# Mutations in a minibinder against a Methylobacterium DUF6894 protein

A helix-borne tryptophan was the most distinctive residue of the modelled site on the target, a DUF6894 domain-containing protein from Methylobacterium. All structures and binding outcomes described here were computed, and none was measured.

Target sequence: MPRYYFDVQNGDMVCDDRGTECPDLNGVKRHMKELIASLIWNTIQSHRDQLVCRILVRDQNGNVIYMSAVSYNGAWVDFSTRAA

Starting 68-residue binder: DLIVRGRFFVITITRQFQGKPAKTVNKIKVEPDKDGKPDLVTIIKQKPGDPAADLEVIKWKEFMDLFD

In silico complex, binder last:
């Protein structure tokens, strides 16, 4: 099964040394979504106002085949809603 | 109807997948389950001319599918 490497860049690059076996491109996209979800949740739990990062997917030859960029901004918002 | 005021820490997330337009989800709140994992996502929807926002609650997994 092909192995792909998911590097995360947030200022500094954190290279994925382990990699993940993915059967096809849909598996790569699924793993990327899981990684993004984890990054977002960790940022929320840390009460950070901002996250800006890129995820680069490399194949076994070292070629970058996919990239995703994620930005996150937090703010306090006042709003009104209806109670039933 | 009762109108109630709230204050939420909300986030806006933009994701761009290579070769596709960026997708943005505005004004969301995420709440954990009992194990500390993300569970519920509340999307705050404000309509022009309506002083009260609608709240839509979905599961974290359904929320992440919106970016596909």
């Amino acid at each position: 099964m092909p192995r792909y490497y998911f590097d995360v860049q947030n200022g500094d690059m954190v290279c994925d040394d382990r990699g993940t076996e993915c059967p096809d491109l849909n598996g790569v996209k699924r793993h990327m979504k899981e990684l993004i979800a984890s990054l977002i949740w960790n940022t929320i739990q840390s009460h950070r106002d901002q996250l800006v990062c890129r995820i680069l997917v490399r194949d076994q030859n070292g070629n970058v085949i996919y990239m995703s960029a994620v930005s996150y901004n937090g703010a306090w918002v006042d709003f009104s809603t209806r109670a039933a | 109807d009762l109108i109630v005021r709230g204050r939420f820490f909300v986030i806006t997330i933009t994701r761009q997948f290579q070769g596709k337009p960026a997708k943005t989800v505005n004004k969301i709140k995420v709440e954990p389950d009992k194990d500390g994992k993300p569970d519920l996502v509340t999307i705050i929807k404000q309509k022009p001319g309506d002083p009260a926002a609608d709240l839509e609650v979905i599961k974290w997994k359904e929320f992440m599918d919106l970016f596909d």

The binder's first strand paired through backbone hydrogen bonds with target residues M67 to A83, while other binder segments met the helical surface bearing target K33, A37, I40, W41 and I44. Each mutant was made from, and compared with, the baseline, meaning the best design up to that point.

## F8Q/I11A/T12V

The takeaway for F8Q/I11A/T12V was that predicted binding deteriorated. In the starting binder's first strand, F8 lay against target F79, I11 contacted target I44 and Y72, and T12 paired with target N73. The mutant could not be placed reliably on the target. Lost hydrophobic surface at positions 8 and 11 was a plausible cause, although no mutation was isolated.

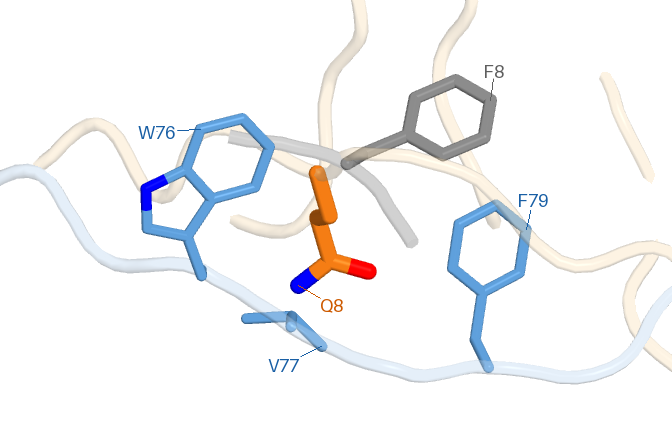
F8Q, with the mutant laid onto the earlier pose, showing the old side chain in gray, the new one in orange and target W76, V77 and F79 in blue. Throughout, dashed lines are the polar contacts of just the one model drawn; a bond that most other predictions lack is treated as absent in the text.

## L2N

When L2N was applied, predicted binding stayed about flat, and the starting design remained the baseline. This loop residue kept its backbone hydrogen bond to target A83 and added packing there. A main-chain bond can plausibly be supplied by either residue.

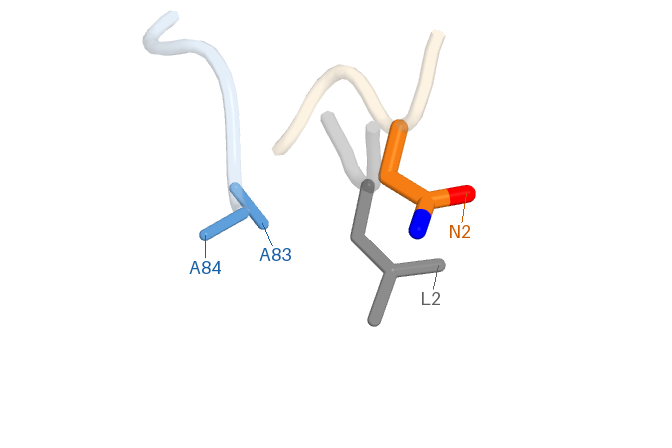
L2N beside target A83 and A84.

## G6F

G6F made little difference to modelled binding and was not retained. The first-strand backbone still paired with target F79, and the new ring rested against target F79 and T81. There was evidently room for it, but filling that room brought no clear advantage.

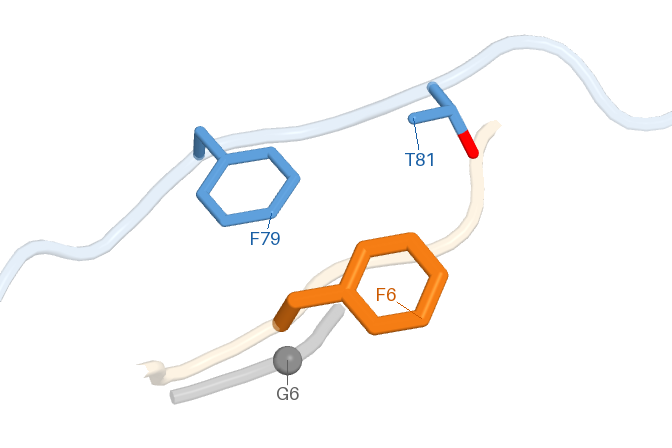
G6F with target F79 and T81.

## P38A

The binder bearing P38A was predicted to stick far worse than the baseline. The loop proline had rested on target W41, and no dependable pose emerged for the mutant. Proline both stacks well on aromatic rings and restricts the backbone, so alanine may have cost packing and loop rigidity together.

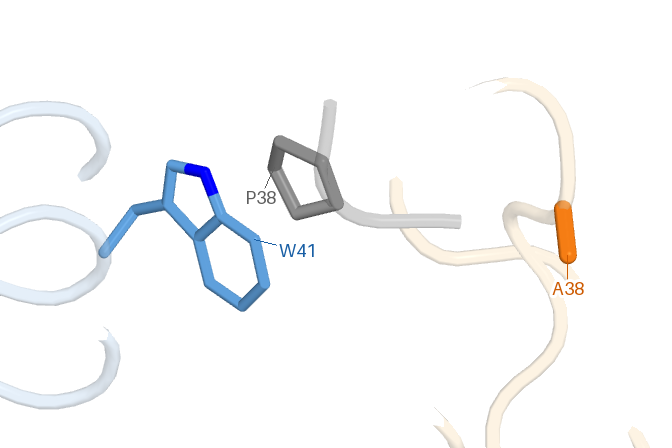
P38A near target W41, with the mutant laid onto the earlier pose.

## F8W

With F8W made, the binder was expected to bind about equally well, and the baseline stood. Tryptophan preserved the backbone bond to target V77 and the contact with target F79, although binder L55 lost touch with F79. The position appeared to accept a larger aromatic ring without benefiting from it.

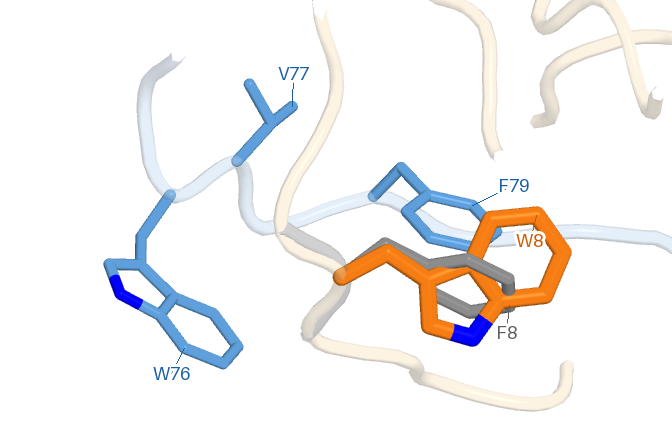
F8W with target W76, V77 and F79.

## L2E/F8Y/F9R

For L2E/F8Y/F9R, the takeaway was a large improvement in predicted binding, and this mutant became the baseline. Binder R9 lay along target G74, A75 and W76 as phenylalanine had, and added a salt bridge to target D49. Binder Y8 kept its contacts and also reached target T81, while E2 retained the backbone bond to target A83.

Arginine offers a long stem for packing and a charged tip for pairing with a carboxylate, which made it an attractive explanation. The three mutations arrived together, however, so none could be credited alone.

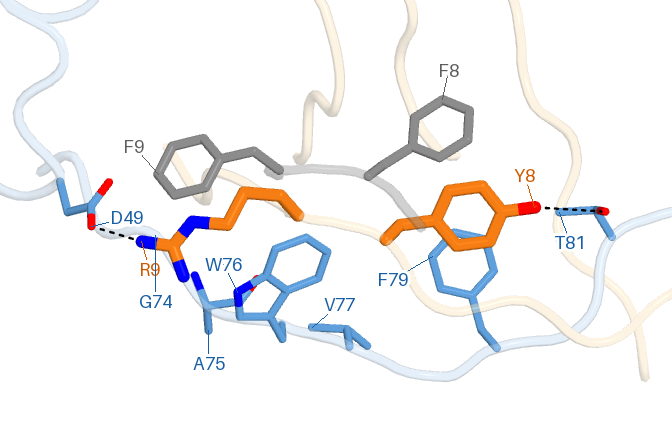
F9R and F8Y with target D49, G74, A75, W76, V77, F79 and T81.

## V10P

When V10P was applied, predicted binding fell sharply. Proline still touched target A75 and V77, but valine's backbone bond to A75 disappeared, as did the bond between binder T12 and target N73. Proline has no amide hydrogen to donate and probably disrupted this stretch of strand pairing.

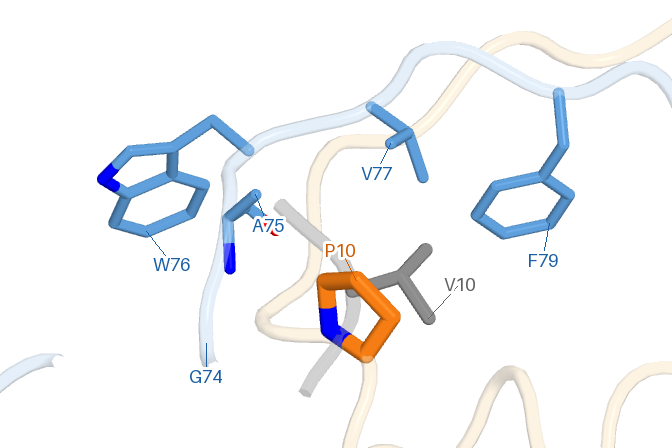
V10P with target G74, A75, W76, V77 and F79.

## K37N

K37N made the binder bind worse in the prediction. Both lysine and asparagine only grazed target W41 from this loop. Packing was lost elsewhere, including that of binder W60 on target I44, but the local contacts did not explain the decline.

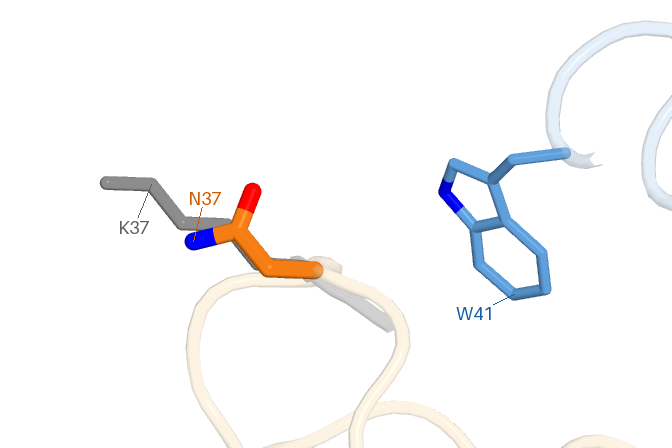
K37N near target W41.

## R15V

The binder bearing R15V was predicted to stick far better than the baseline and replaced it. Valine kept this first-strand position's contact with target I36 but gave up arginine's hydrogen bond to target S68. Nearby, binder F17 traded target K29 for K33 and I36, and binder Q16 lost its bond to target S68.

A compact, β-branched residue favors strand geometry and suits a nonpolar neighbor such as isoleucine. These advantages may have outweighed the lost hydrogen bonds.

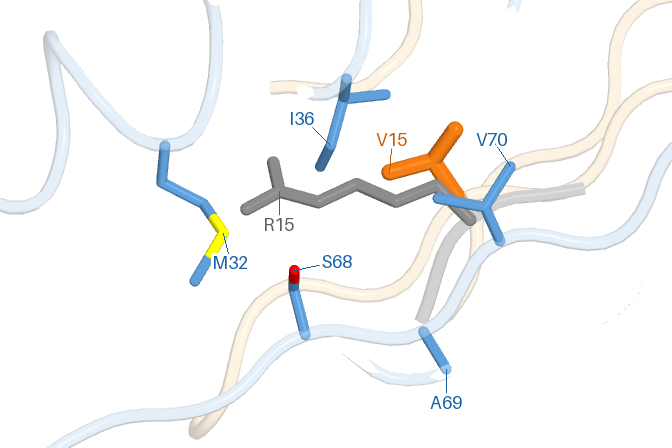
R15V with target M32, I36, S68, A69 and V70.

## V4Q/R9L/D65Y

With V4Q/R9L/D65Y made, the binder was expected to bind worse. R9L removed the salt bridge to target D49 and the contact with target G74, while D65Y, in the binder's helix, reduced a salt bridge with target K33 to a glancing contact. Binder Q4 stayed paired with target T81 and added packing on A83. The two lost charge pairs were a likely, though unseparated, cause.

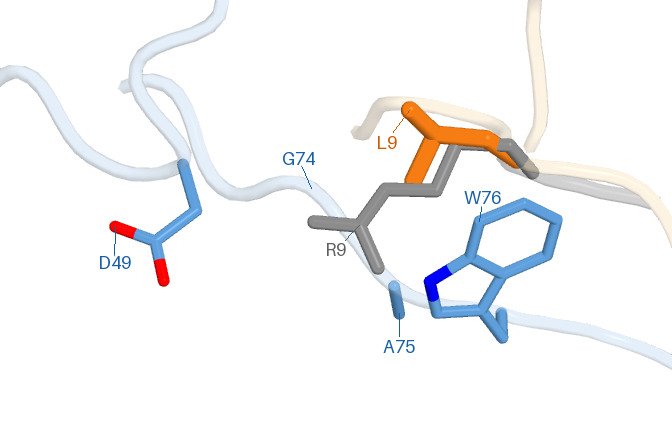
R9L with target D49, G74, A75 and W76.

## I28L/K45V/E56V

The takeaway for I28L/K45V/E56V was weaker predicted binding. These positions, in the binder's second, third and fourth strands, had no persistent target contact before or after mutation. Binder R9, I13 and F17 each lost some packing, suggesting an indirect effect through the binder's sheet.

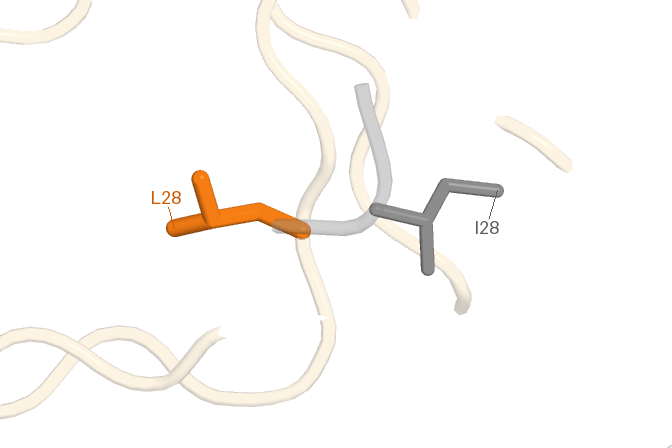
I28L, with no target residue close enough to be drawn.

## K45V

When K45V was applied alone, predicted binding dropped steeply. Neither residue engaged the target steadily, but neighboring binder I44 lost its contact with target F79, and binder K27 parted from target I44. A shift in the sheet was possible, although the contacts did not explain why the loss exceeded that of the triple mutant.

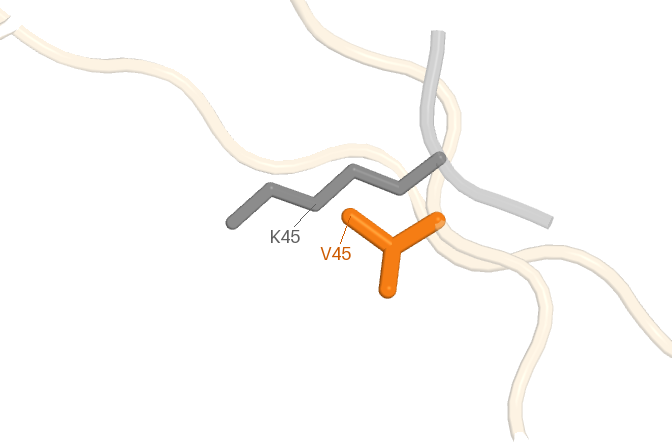
K45V, with no target residue within drawing range.

## V4E/T12S/L66F

V4E/T12S/L66F made modelled binding worse. Binder E4 and S12 preserved the backbone bonds to target T81 and N73, and helix position 66 still lacked a steady contact. Binder F17 lost target K33, and binder M64 lost target I36. Replacing two β-branched residues may have loosened the first strand, but individual effects were unresolved.

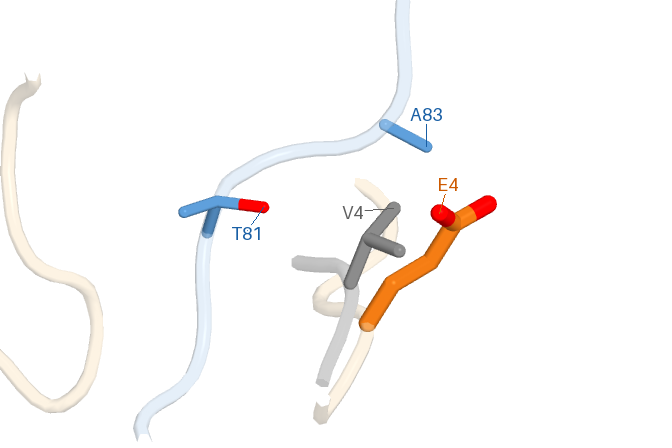
V4E beside target T81 and A83.

## I58V

The binder bearing I58V was predicted to stick about as well as the baseline and was not carried forward. This fourth-strand position made no lasting target contact with either residue, consistent with a dispensable methyl group.

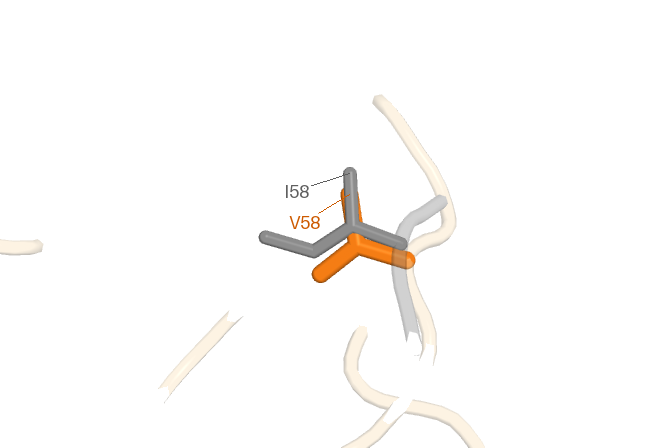
I58V, with no target residue near enough to show.

## R7K/F17L/L55Y

With R7K/F17L/L55Y made, the binder was expected to bind far worse. Binder K7 still lay against target W76 and D78. However, L17 only brushed the area where F17 had engaged target M32, K33 and I36, and fourth-strand Y55 lost leucine's contacts with target F79 and T81. Poorer packing at both ends of the interface probably contributed, in unknown proportions.

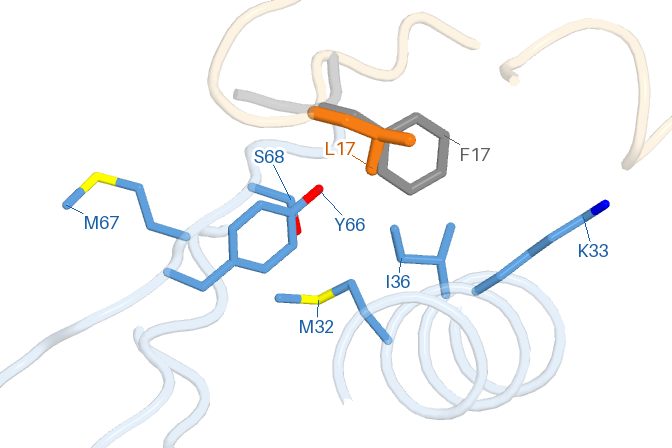
F17L with target M32, K33, I36, Y66, M67 and S68.

## V57P

For V57P, the takeaway was a large deterioration in predicted binding. Neither residue contacted the target consistently, but proline probably distorted the binder's fourth strand. In keeping with this, binder D50 lost its salt bridge to target R82, and binder I44 left target F79.

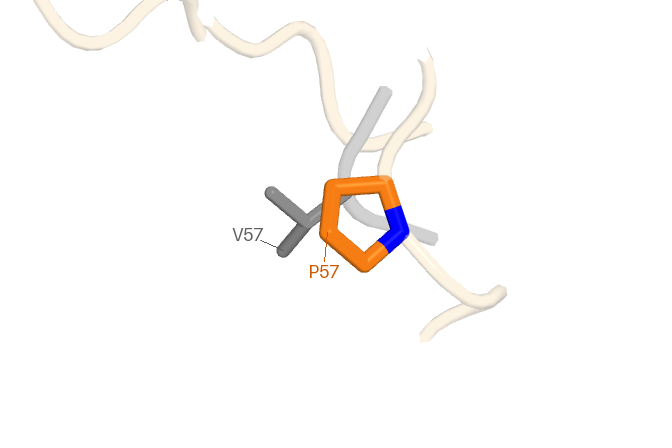
V57P, with no target residue close enough to appear.

## E56V

When E56V was applied alone, predicted binding went down. The position again had no stable target contact. As in I28L/K45V/E56V, binder R9, I13 and F17 lost packing on target A75, Y72 and K33, respectively, but how the change reached them was unclear.

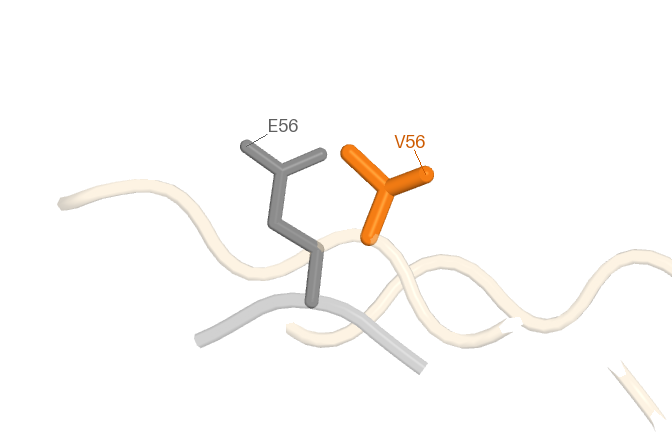
E56V, with no target residue near enough to be drawn.

## G36Y

G36Y made the binder bind far worse in the model. The loop glycine had skimmed target W41 and Q45, whereas tyrosine found no steady partner, and binder V30 lost its contact with W41. Glycine permits backbone angles that other residues disfavor, so tyrosine may have reshaped the loop.

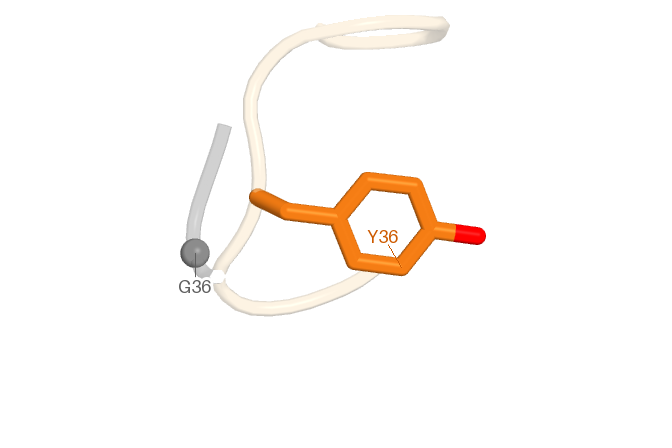
G36Y, with the old binder laid onto the new pose and no target residue close enough to be drawn.

## The final design and what the target favored

The best design combined L2E/F8Y/F9R with R15V and was predicted to bind far better than the start, with a confidently modelled interface.

Final sequence: DEIVRGRYRVITITVQFQGKPAKTVNKIKVEPDKDGKPDLVTIIKQKPGDPAADLEVIKWKEFMDLFD

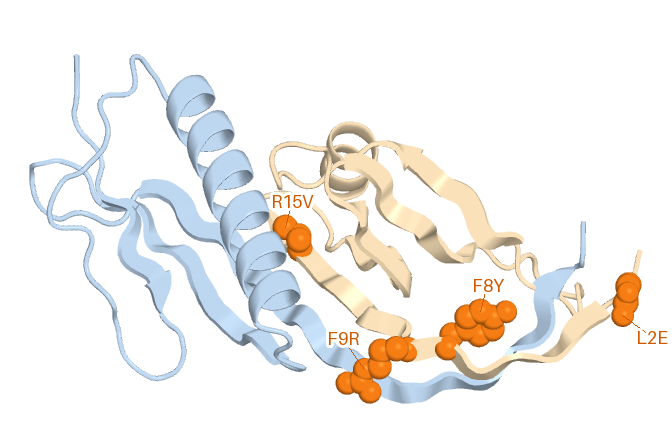
The whole final complex, with the target in pale blue, the binder in pale orange and side chains that differ from the start as orange spheres.

The predictions favored unbroken backbone pairing between the even-numbered binder positions from 2 to 18 and target A83 to M67. Along it, they favored an aromatic residue at position 8 against target F79 and valine over arginine at 15 against target I36. Combined mutants suggested keeping arginine at 9 for target D49, isoleucine at 11 for Y72, phenylalanine at 17 for M32 and I36, leucine at 55 for F79, and an acid at 65 for K33. Target W41 was best served by the binder loop retaining G36, K37 and P38.

The predictions disfavored proline within the binder's strands, a bulky replacement for its G36, and valine in place of its K45 or E56, even though those last two positions had no steady contact with the target.